Designing a minibinder against an Mth938-like domain-containing protein

The target, an Mth938-like domain-containing protein from Pseudomonadota: MKYNLEQAPTIHTVHSFGWDSVRIGASLQLRSFIVTPDALYADWSAQVGVPLTSEDLAPLQKLGADIILIGTGPEQCLPDMAPFRAFVDRGQSIEFMSSTAACRTYNILAIEQRKVAAGIILPLGMKP

The starting binder, 72 residues long: SDVELARELLEAVKGSEAFAEFYVLLKYAILSGNLERRAKSFEDFSPAAQEIFRRVLASPELQEGFAEVFRQ

A model of the two together, with the target as the first chain:
């Protein structure tokens, strides 16, 4: 059987965002999510103001990305919990920043074809 | 040493709003070895951050200093 492989699917990138939403291609995310160039995972459990748990980070670790970005909401928030397992055990980088910064950084790395995954916590800003 | 200089330069911009973004982009630009190709990604950072990128681009010794910092 012959596959038609003329065009790979468009990679997932952030097209736009507002204070409480992020558009990934044609898909609008209204809750926290995980994105890679190959896949979009809605309904990520992480929340602004709630410490990240190993359970929150496990989906990101399992994706096998070299670079993991965590957007922590409107402002950068370093967690009390150590995501040491993701960084130390697998040679992966995990970096924390505001969700807006994470969207921009993710796009640059994804367009450069890096093995990047981003967990983006919503909202990105203050309610107007 | 150039490792110490790299640390000092990072500390000089650590308080900026965009530090985490700059840090990640610089780290992976250096570790990939394609700094010149990535220069456009740094155009919107502060003047201080852009100066760090320019110095890194111009100095293989400083590139290695940053690479060592990022491996730790």
């Amino acid at each position: 059987m012959k596959y038609n492989l003329e065009q790979a699917p468009t990679i997932h990138t952030v097209h736009s965002f507002g204070w409480d939403s992020v558009r990934i291609g044609a898909s609008l995310q209204l809750r926290s999510f995980i994105v890679t160039p190959d896949a979009l995972y809605a309904d990520w459990s992480a929340q602004v103001g709630v410490p990240l748990t190993s359970e929150d980070l496990a989906p990101l670790q399992k994706l096998g990305a070299d670079i993991i970005l965590i957007g922590t909401g409107p402002e950068q928030c370093l967690p009390d919990m150590a995501p040491f397992r993701a960084f130390v055990d697998r040679g992966q980088s995990i970096e924390f920043m505001s969700s807006t910064a994470a969207c921009r950084t993710y796009n640059i790395l994804a367009i450069e074809q890096r093995k990047v995954a981003a967990g983006i916590i919503l909202p990105l800003g203050m309610k107007p | 040493s150039d490792v110490e200089l790299a640390r000092e330069l990072l500390e000089a911009v650590k308080g900026s709003e965009a530090f985490a973004e700059f840090y990640v982009l610089l780290k992976y630009a250096i570790l990939s070895g394609n700094l010149e190709r990535r220069a456009k990604s740094f155009e919107d950072f502060s003047p201080a951050a852009q100066e760090i990128f320019r110095r890194v681009l111009a100095s293989p010794e400083l590139q290695e200093g940053f690479a060592e910092v990022f491996r730790q």

The target site combines a helical face, bearing Arg104, Thr105, Ile108, Leu109 and Glu112, with strands bearing Ile67, Ser93, Glu95 and Met97. The binder lays its second helix across this surface, while its third helix reaches target Glu112. Every structure and binding outcome here is computed, and none is measured. Each mutant is built on the best binder so far, the baseline, and compared with it.

1. Problem: Binder Arg38 forms a salt bridge with target Glu112 but lies near the like charge of target Arg114. How would R38E change the interaction? Solution: It is predicted to weaken it, leaving no reliable binding pose. The charge reversal probably turns attraction to Glu112 into repulsion, outweighing any relief near Arg114.

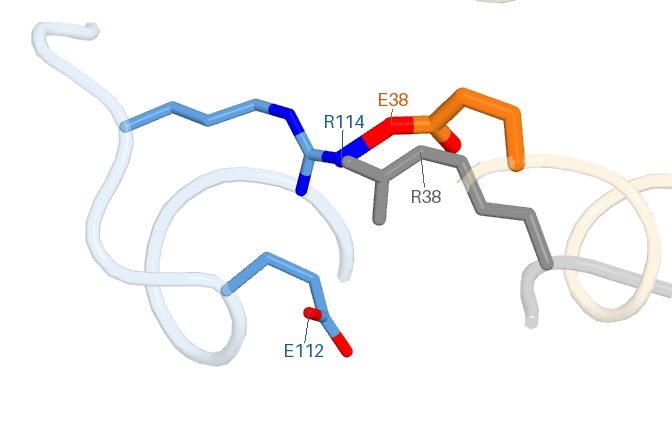
R38E beside target Glu112 and Arg114, with the old side chain gray, the new one orange and target residues blue. Throughout, dashed lines are the polar contacts of just the one model drawn; the text counts only contacts that most of the models share.

2. Problem: Binder Leu25, in the second helix, rests against target Thr105, Ile108 and Leu109. Characterise the binding outcome of L25Y. Solution: Impaired binding is predicted. The binder's placement becomes uncertain, perhaps because tyrosine's ring is too bulky for this largely nonpolar patch.

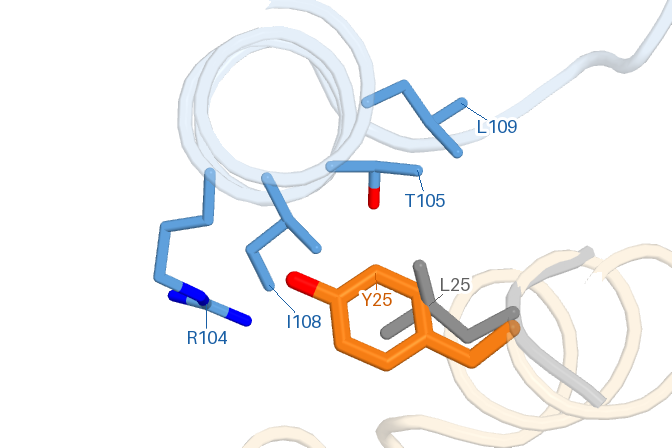
L25Y laid onto the baseline pose, with target Arg104, Thr105, Ile108 and Leu109.

3. Problem: Binder Ala20, in the second helix, touches target Met97. Is A20M neutral for binding? Solution: No, it is predicted to be beneficial, and it enters the baseline. Met20 keeps the Met97 contact and reaches target Gln76, although binder Leu25 loses touch with target Thr105. The long, flexible side chain likely covers surface that alanine cannot reach.

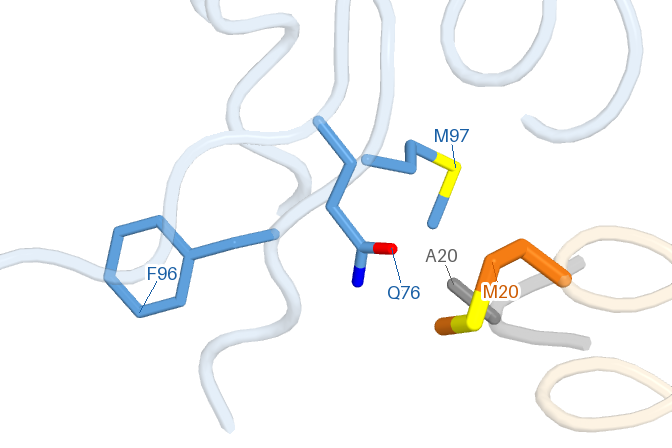
A20M with target Gln76, Phe96 and Met97.

4. Problem: Binder Met20 contacts target Gln76 and Met97, Leu25 meets target Ile108 and Leu109, and Arg38 pairs with target Glu112. How would M20L/L25P/R38M change the interaction? Solution: It is expected to weaken it greatly, and no dependable pose emerges. Proline may distort the second helix, and methionine cannot form a salt bridge, but the three effects cannot be separated.

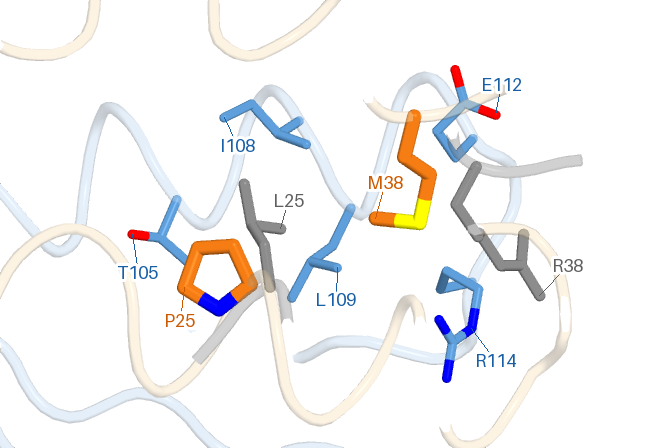
R38M and L25P with target Thr105, Ile108, Leu109, Glu112 and Arg114.

5. Problem: In the binder's third helix, Ser41 hydrogen-bonds to target Glu112, the partner of binder Arg38, while in the second Met20 lies against target Gln76 and Met97. Characterise the binding outcome of M20A/R38P/S41P. Solution: Predicted binding is severely impaired, with no clear docking arrangement. The mutant undoes the methionine gain and removes both side chains holding Glu112, and its prolines may also disrupt the helix.

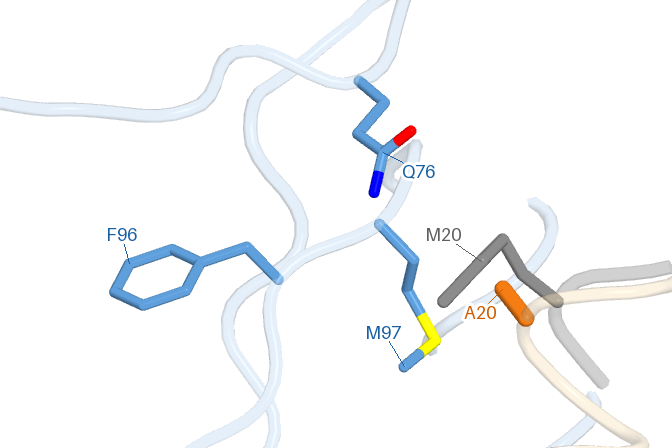
M20A with target Gln76, Phe96 and Met97.

6. Problem: Binder Ser32, in the second helix, has no consistent target contact in this baseline. Is S32R neutral? Solution: No, it is predicted to be highly detrimental. The binder has no settled placement, possibly because a long, positive side chain crowds the site and repels nearby target Arg114.

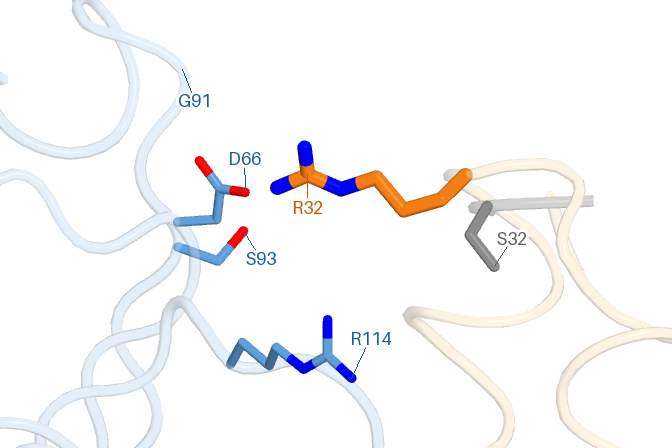
S32R with target Asp66, Gly91, Ser93 and Arg114.

7. Problem: Binder Ser41 hydrogen-bonds to target Glu112. How would S41A change the interaction? Solution: It is predicted to weaken it. Ala41 makes no lasting contact, and binder Tyr28 stops resting against target Glu95. Since alanine is serine without its hydroxyl, the lost hydrogen bond is the likely cause.

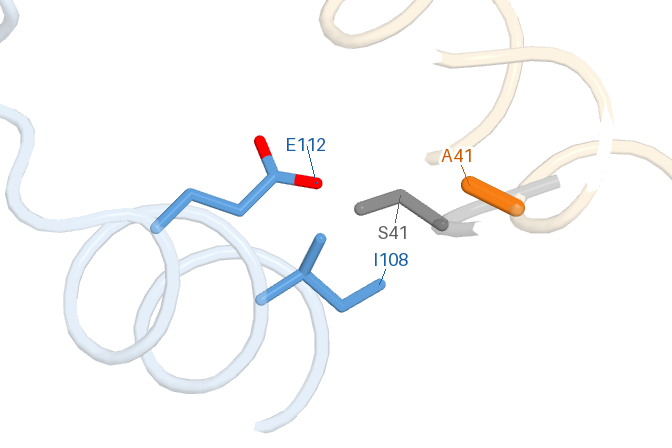
S41A with target Ile108 and Glu112.

8. Problem: Binder Glu21, in the second helix, touches target Ala101 and pairs with target Arg104. Binder Met20 meets target Gln76 and Met97, and Arg38 pairs with target Glu112. Characterise the binding outcome of M20V/E21Q/R38Y. Solution: Computed binding is impaired, and the pose is uncertain. Removing the charges behind the salt bridges and shortening residue 20 could each contribute.

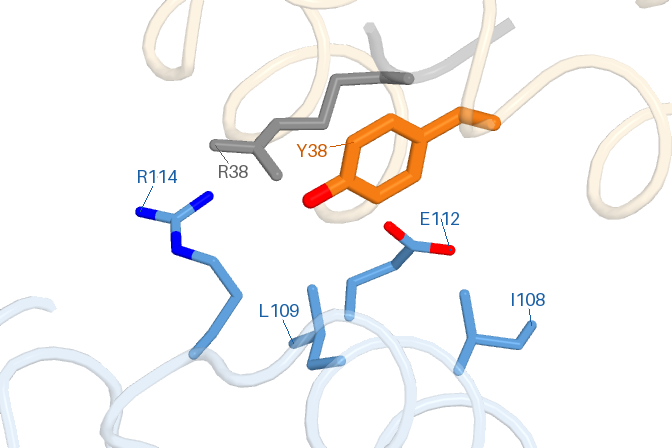
R38Y with target Ile108, Leu109, Glu112 and Arg114.

9. Problem: Binder Leu25 sits against target Ile108 and Leu109. Is L25I neutral? Solution: No, it is predicted to be beneficial, and it joins A20M in the baseline. Ile25 keeps those contacts and regains target Thr105. Isoleucine matches leucine in size but branches closer to the backbone, which appears to fit this patch better.

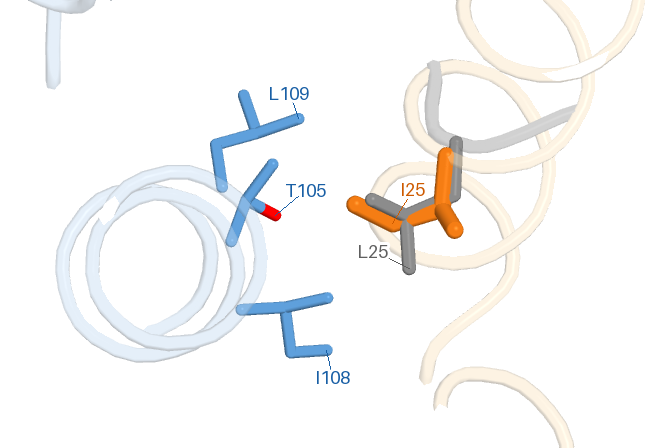
L25I with target Thr105, Ile108 and Leu109.

10. Problem: Binder Glu21 now lies against target Ala101 and Arg104, forming a salt bridge with the latter. How would E21D change the interaction? Solution: It is predicted to weaken it sharply, leaving no trustworthy pose. Aspartate keeps the charge but is one carbon shorter, so it probably reaches Arg104 poorly.

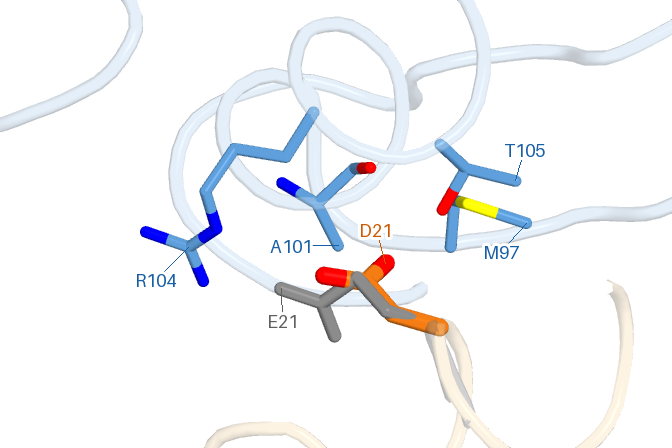
E21D laid onto the baseline pose, with target Met97, Ala101, Arg104 and Thr105.

11. Problem: Consider binder Glu21 again, touching target Ala101 and paired with target Arg104. Characterise the binding outcome of E21L. Solution: Modelled binding is greatly impaired, and the binder cannot be placed reliably. Leucine offers bulk without charge. Taken with the aspartate result, this suggests that the position needs both charge and reach.

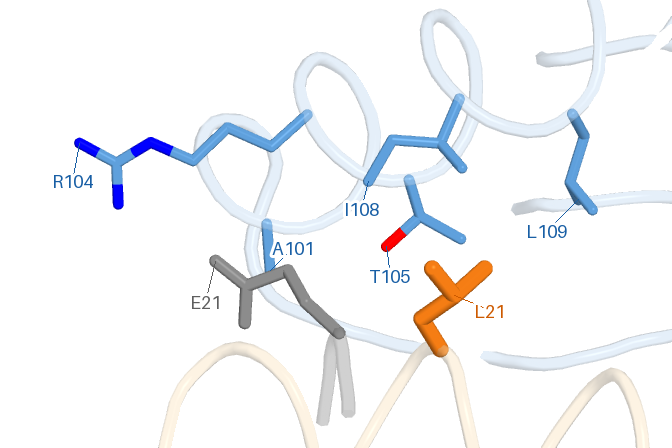
E21L with target Ala101, Arg104, Thr105, Ile108 and Leu109.

12. Problem: Binder Met20 lies across target Gln76 and Met97. Is M20S neutral? Solution: No, it is expected to be strongly detrimental, and the pose is unresolved. Small, polar serine presumably cannot replace methionine's nonpolar packing.

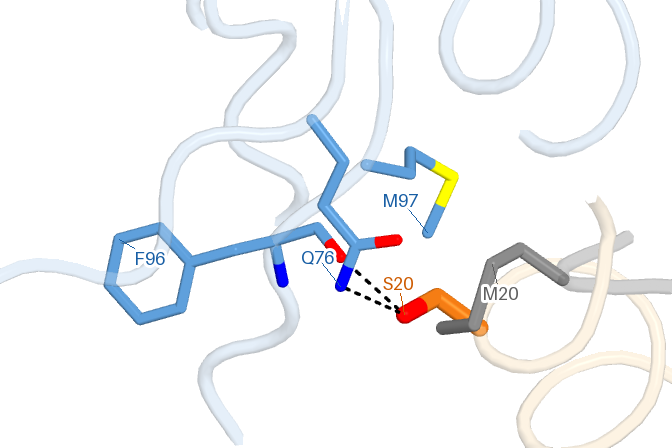
M20S with target Gln76, Phe96 and Met97.

13. Problem: Binder Val24 contacts target Glu95, Met97 and Thr105. One helical turn along, Tyr28 lies against target Ile67, Ser93 and Glu95, hydrogen-bonding to the last two, while Phe45, in a binder loop, grazes target Ile108. How would V24D/Y28F/F45E change the interaction? Solution: It is predicted to weaken it greatly, with no convincing pose. An acid beside Glu95, the missing tyrosine hydroxyl and a charge near nonpolar Ile108 are all plausible causes, though none is isolated.

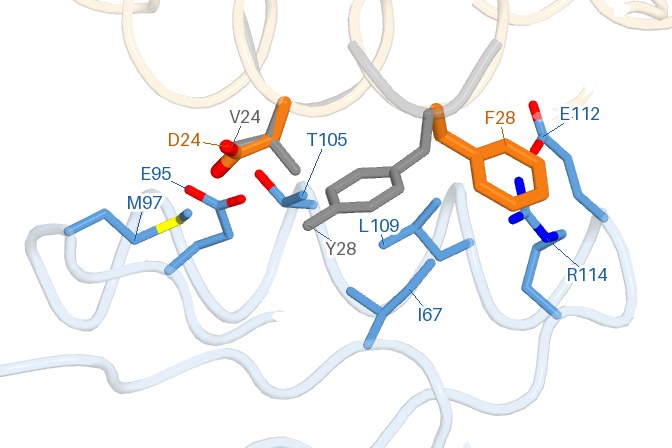
Y28F and V24D laid onto the baseline pose, with target residues including Ile67, Glu95, Met97 and Thr105.

14. Problem: Binder Lys27, in the second helix, forms a salt bridge with target Glu95. Characterise the binding outcome of K27D. Solution: Severely impaired binding is predicted. No stable placement emerges, probably because an attractive pair becomes two neighbouring negative charges.

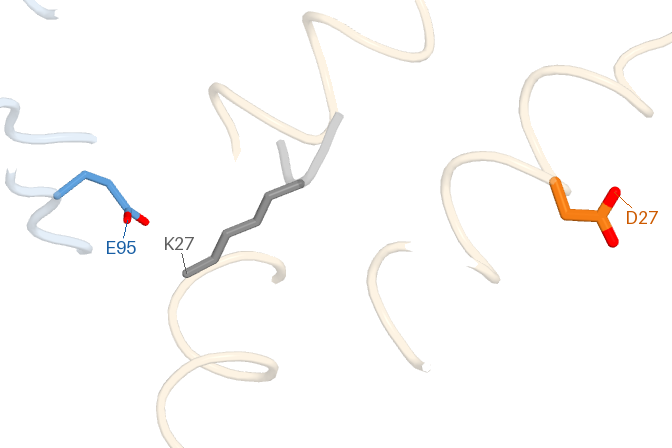
K27D laid onto the baseline pose, with target Glu95.

15. Problem: Binder Leu9, in the first helix, and Glu17, in a loop, have no consistent target contacts. Binder Tyr28 touches target Ile67 and hydrogen-bonds to target Ser93 and Glu95. Is L9E/E17P/Y28Q neutral? Solution: No, it is predicted to be beneficial, and all three substitutions enter the baseline. Gln28 keeps the Ile67 contact and the Ser93 hydrogen bond, gives up Glu95 and gains target Leu109. Binder Ser41 also settles against target Glu112. Glutamine may supply the hydrogen bond with a better fit, but Glu9 and Pro17, though still without steady contacts, could act through the binder's fold, so the credit cannot be assigned.

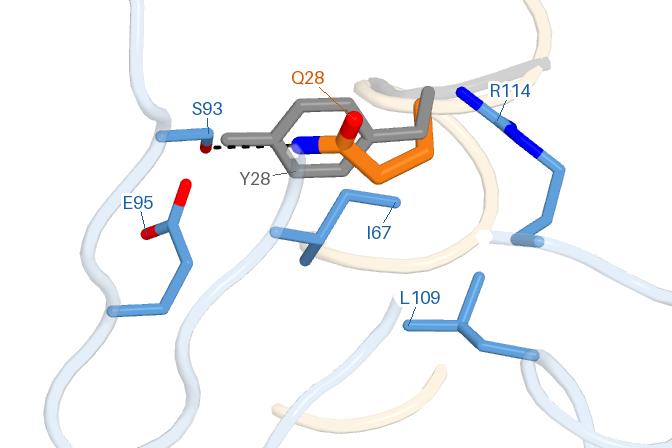
Y28Q with target Ile67, Ser93, Glu95, Leu109 and Arg114.

16. Problem: Binder Ser32 now just brushes target Arg114. How would S32T change the interaction? Solution: It is predicted to weaken it. Thr32 makes the same glancing contact, while binder Gln28 loses target Leu109. The added methyl group may shift nearby packing, though residue 32's own contacts do not explain the result.

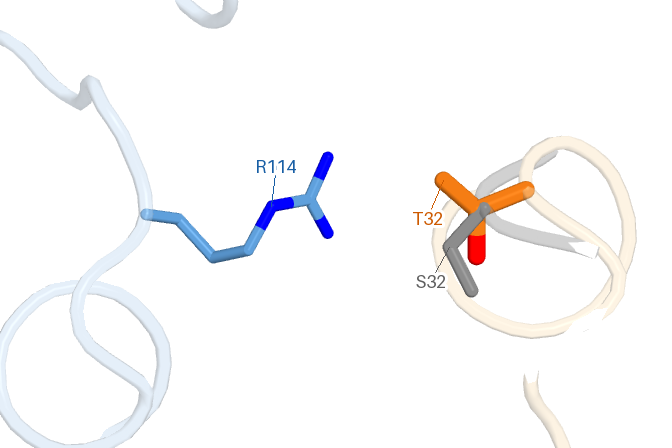
S32T with target Arg114.

17. Problem: Binder Lys27 still pairs with target Glu95. Characterise the binding outcome of K27M. Solution: Computed binding is greatly impaired, with no reliable pose. Methionine is similarly long but uncharged, which suggests that the positive charge itself matters.

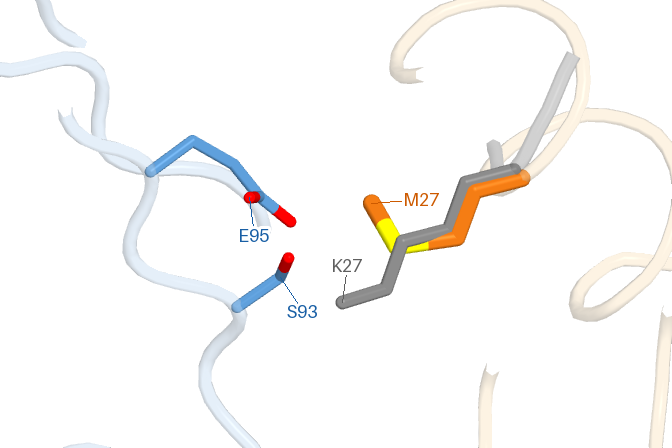
K27M laid onto the baseline pose, with target Ser93 and Glu95.

18. Problem: Binder Arg38 retains its salt bridge with target Glu112, close to target Arg114. Is R38G neutral? Solution: No, it is predicted to be highly detrimental. Gly38 hardly reaches Glu112, and a new hydrogen bond from binder Arg37 to the Glu112 backbone does not compensate. The lost salt bridge is a likely cause, and glycine may also loosen the third helix.

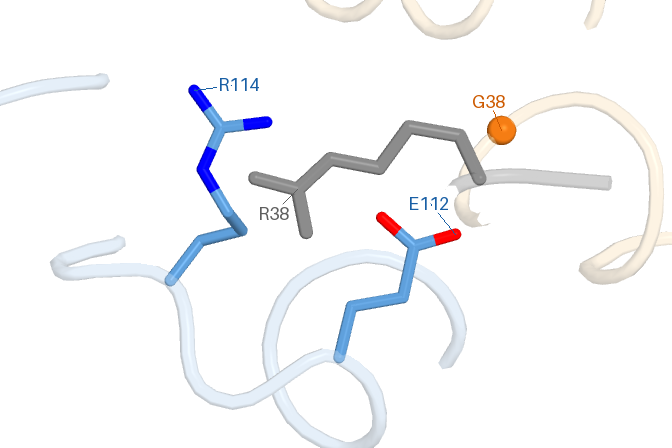
R38G with target Glu112 and Arg114.

The best design carries L9E/E17P/A20M/L25I/Y28Q. It is predicted to bind far better than the starting binder, and its interface is modelled with confidence.

Its sequence: SDVELAREELEAVKGSPAFMEFYVILKQAILSGNLERRAKSFEDFSPAAQEIFRRVLASPELQEGFAEVFRQ

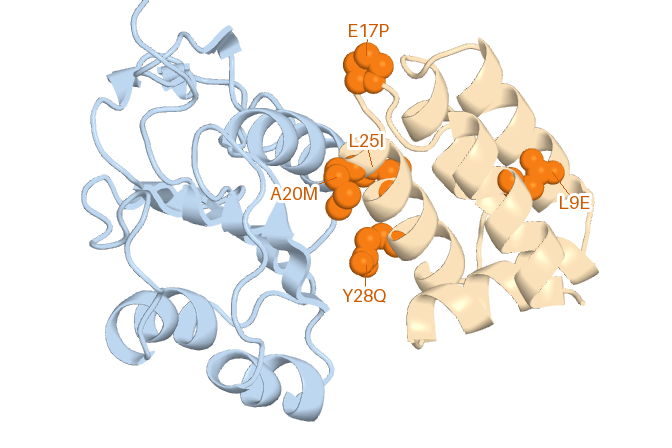
The whole final complex, with the target pale blue, the binder pale orange and the side chains that differ from the start as orange spheres.

What does this target want from a binder? The predictions favor a nonpolar centre on the binder's second helix: a long methionine at 20 against target Gln76 and Met97, and isoleucine at 25 against target Thr105, Ile108 and Leu109. Binder Val24 adds packing against target Glu95 and Thr105, Phe45 meets target Ile108, and Gln28 hydrogen-bonds to target Ser93 while touching target Ile67 and Leu109, although these three positions are tested only in combinations.

Around that centre, the predictions favor complementary charges on long side chains: binder Glu21 for target Arg104, binder Lys27 for target Glu95, and binder Arg38 for target Glu112, supported by the hydroxyl of binder Ser41. They disfavor removing or reversing those charges, shortening the acid at 21, or placing a small residue at 20, tyrosine at 25, or threonine or arginine instead of serine at 32. Prolines in the contacting helices also look unfavorable, though that evidence comes only from combined substitutions.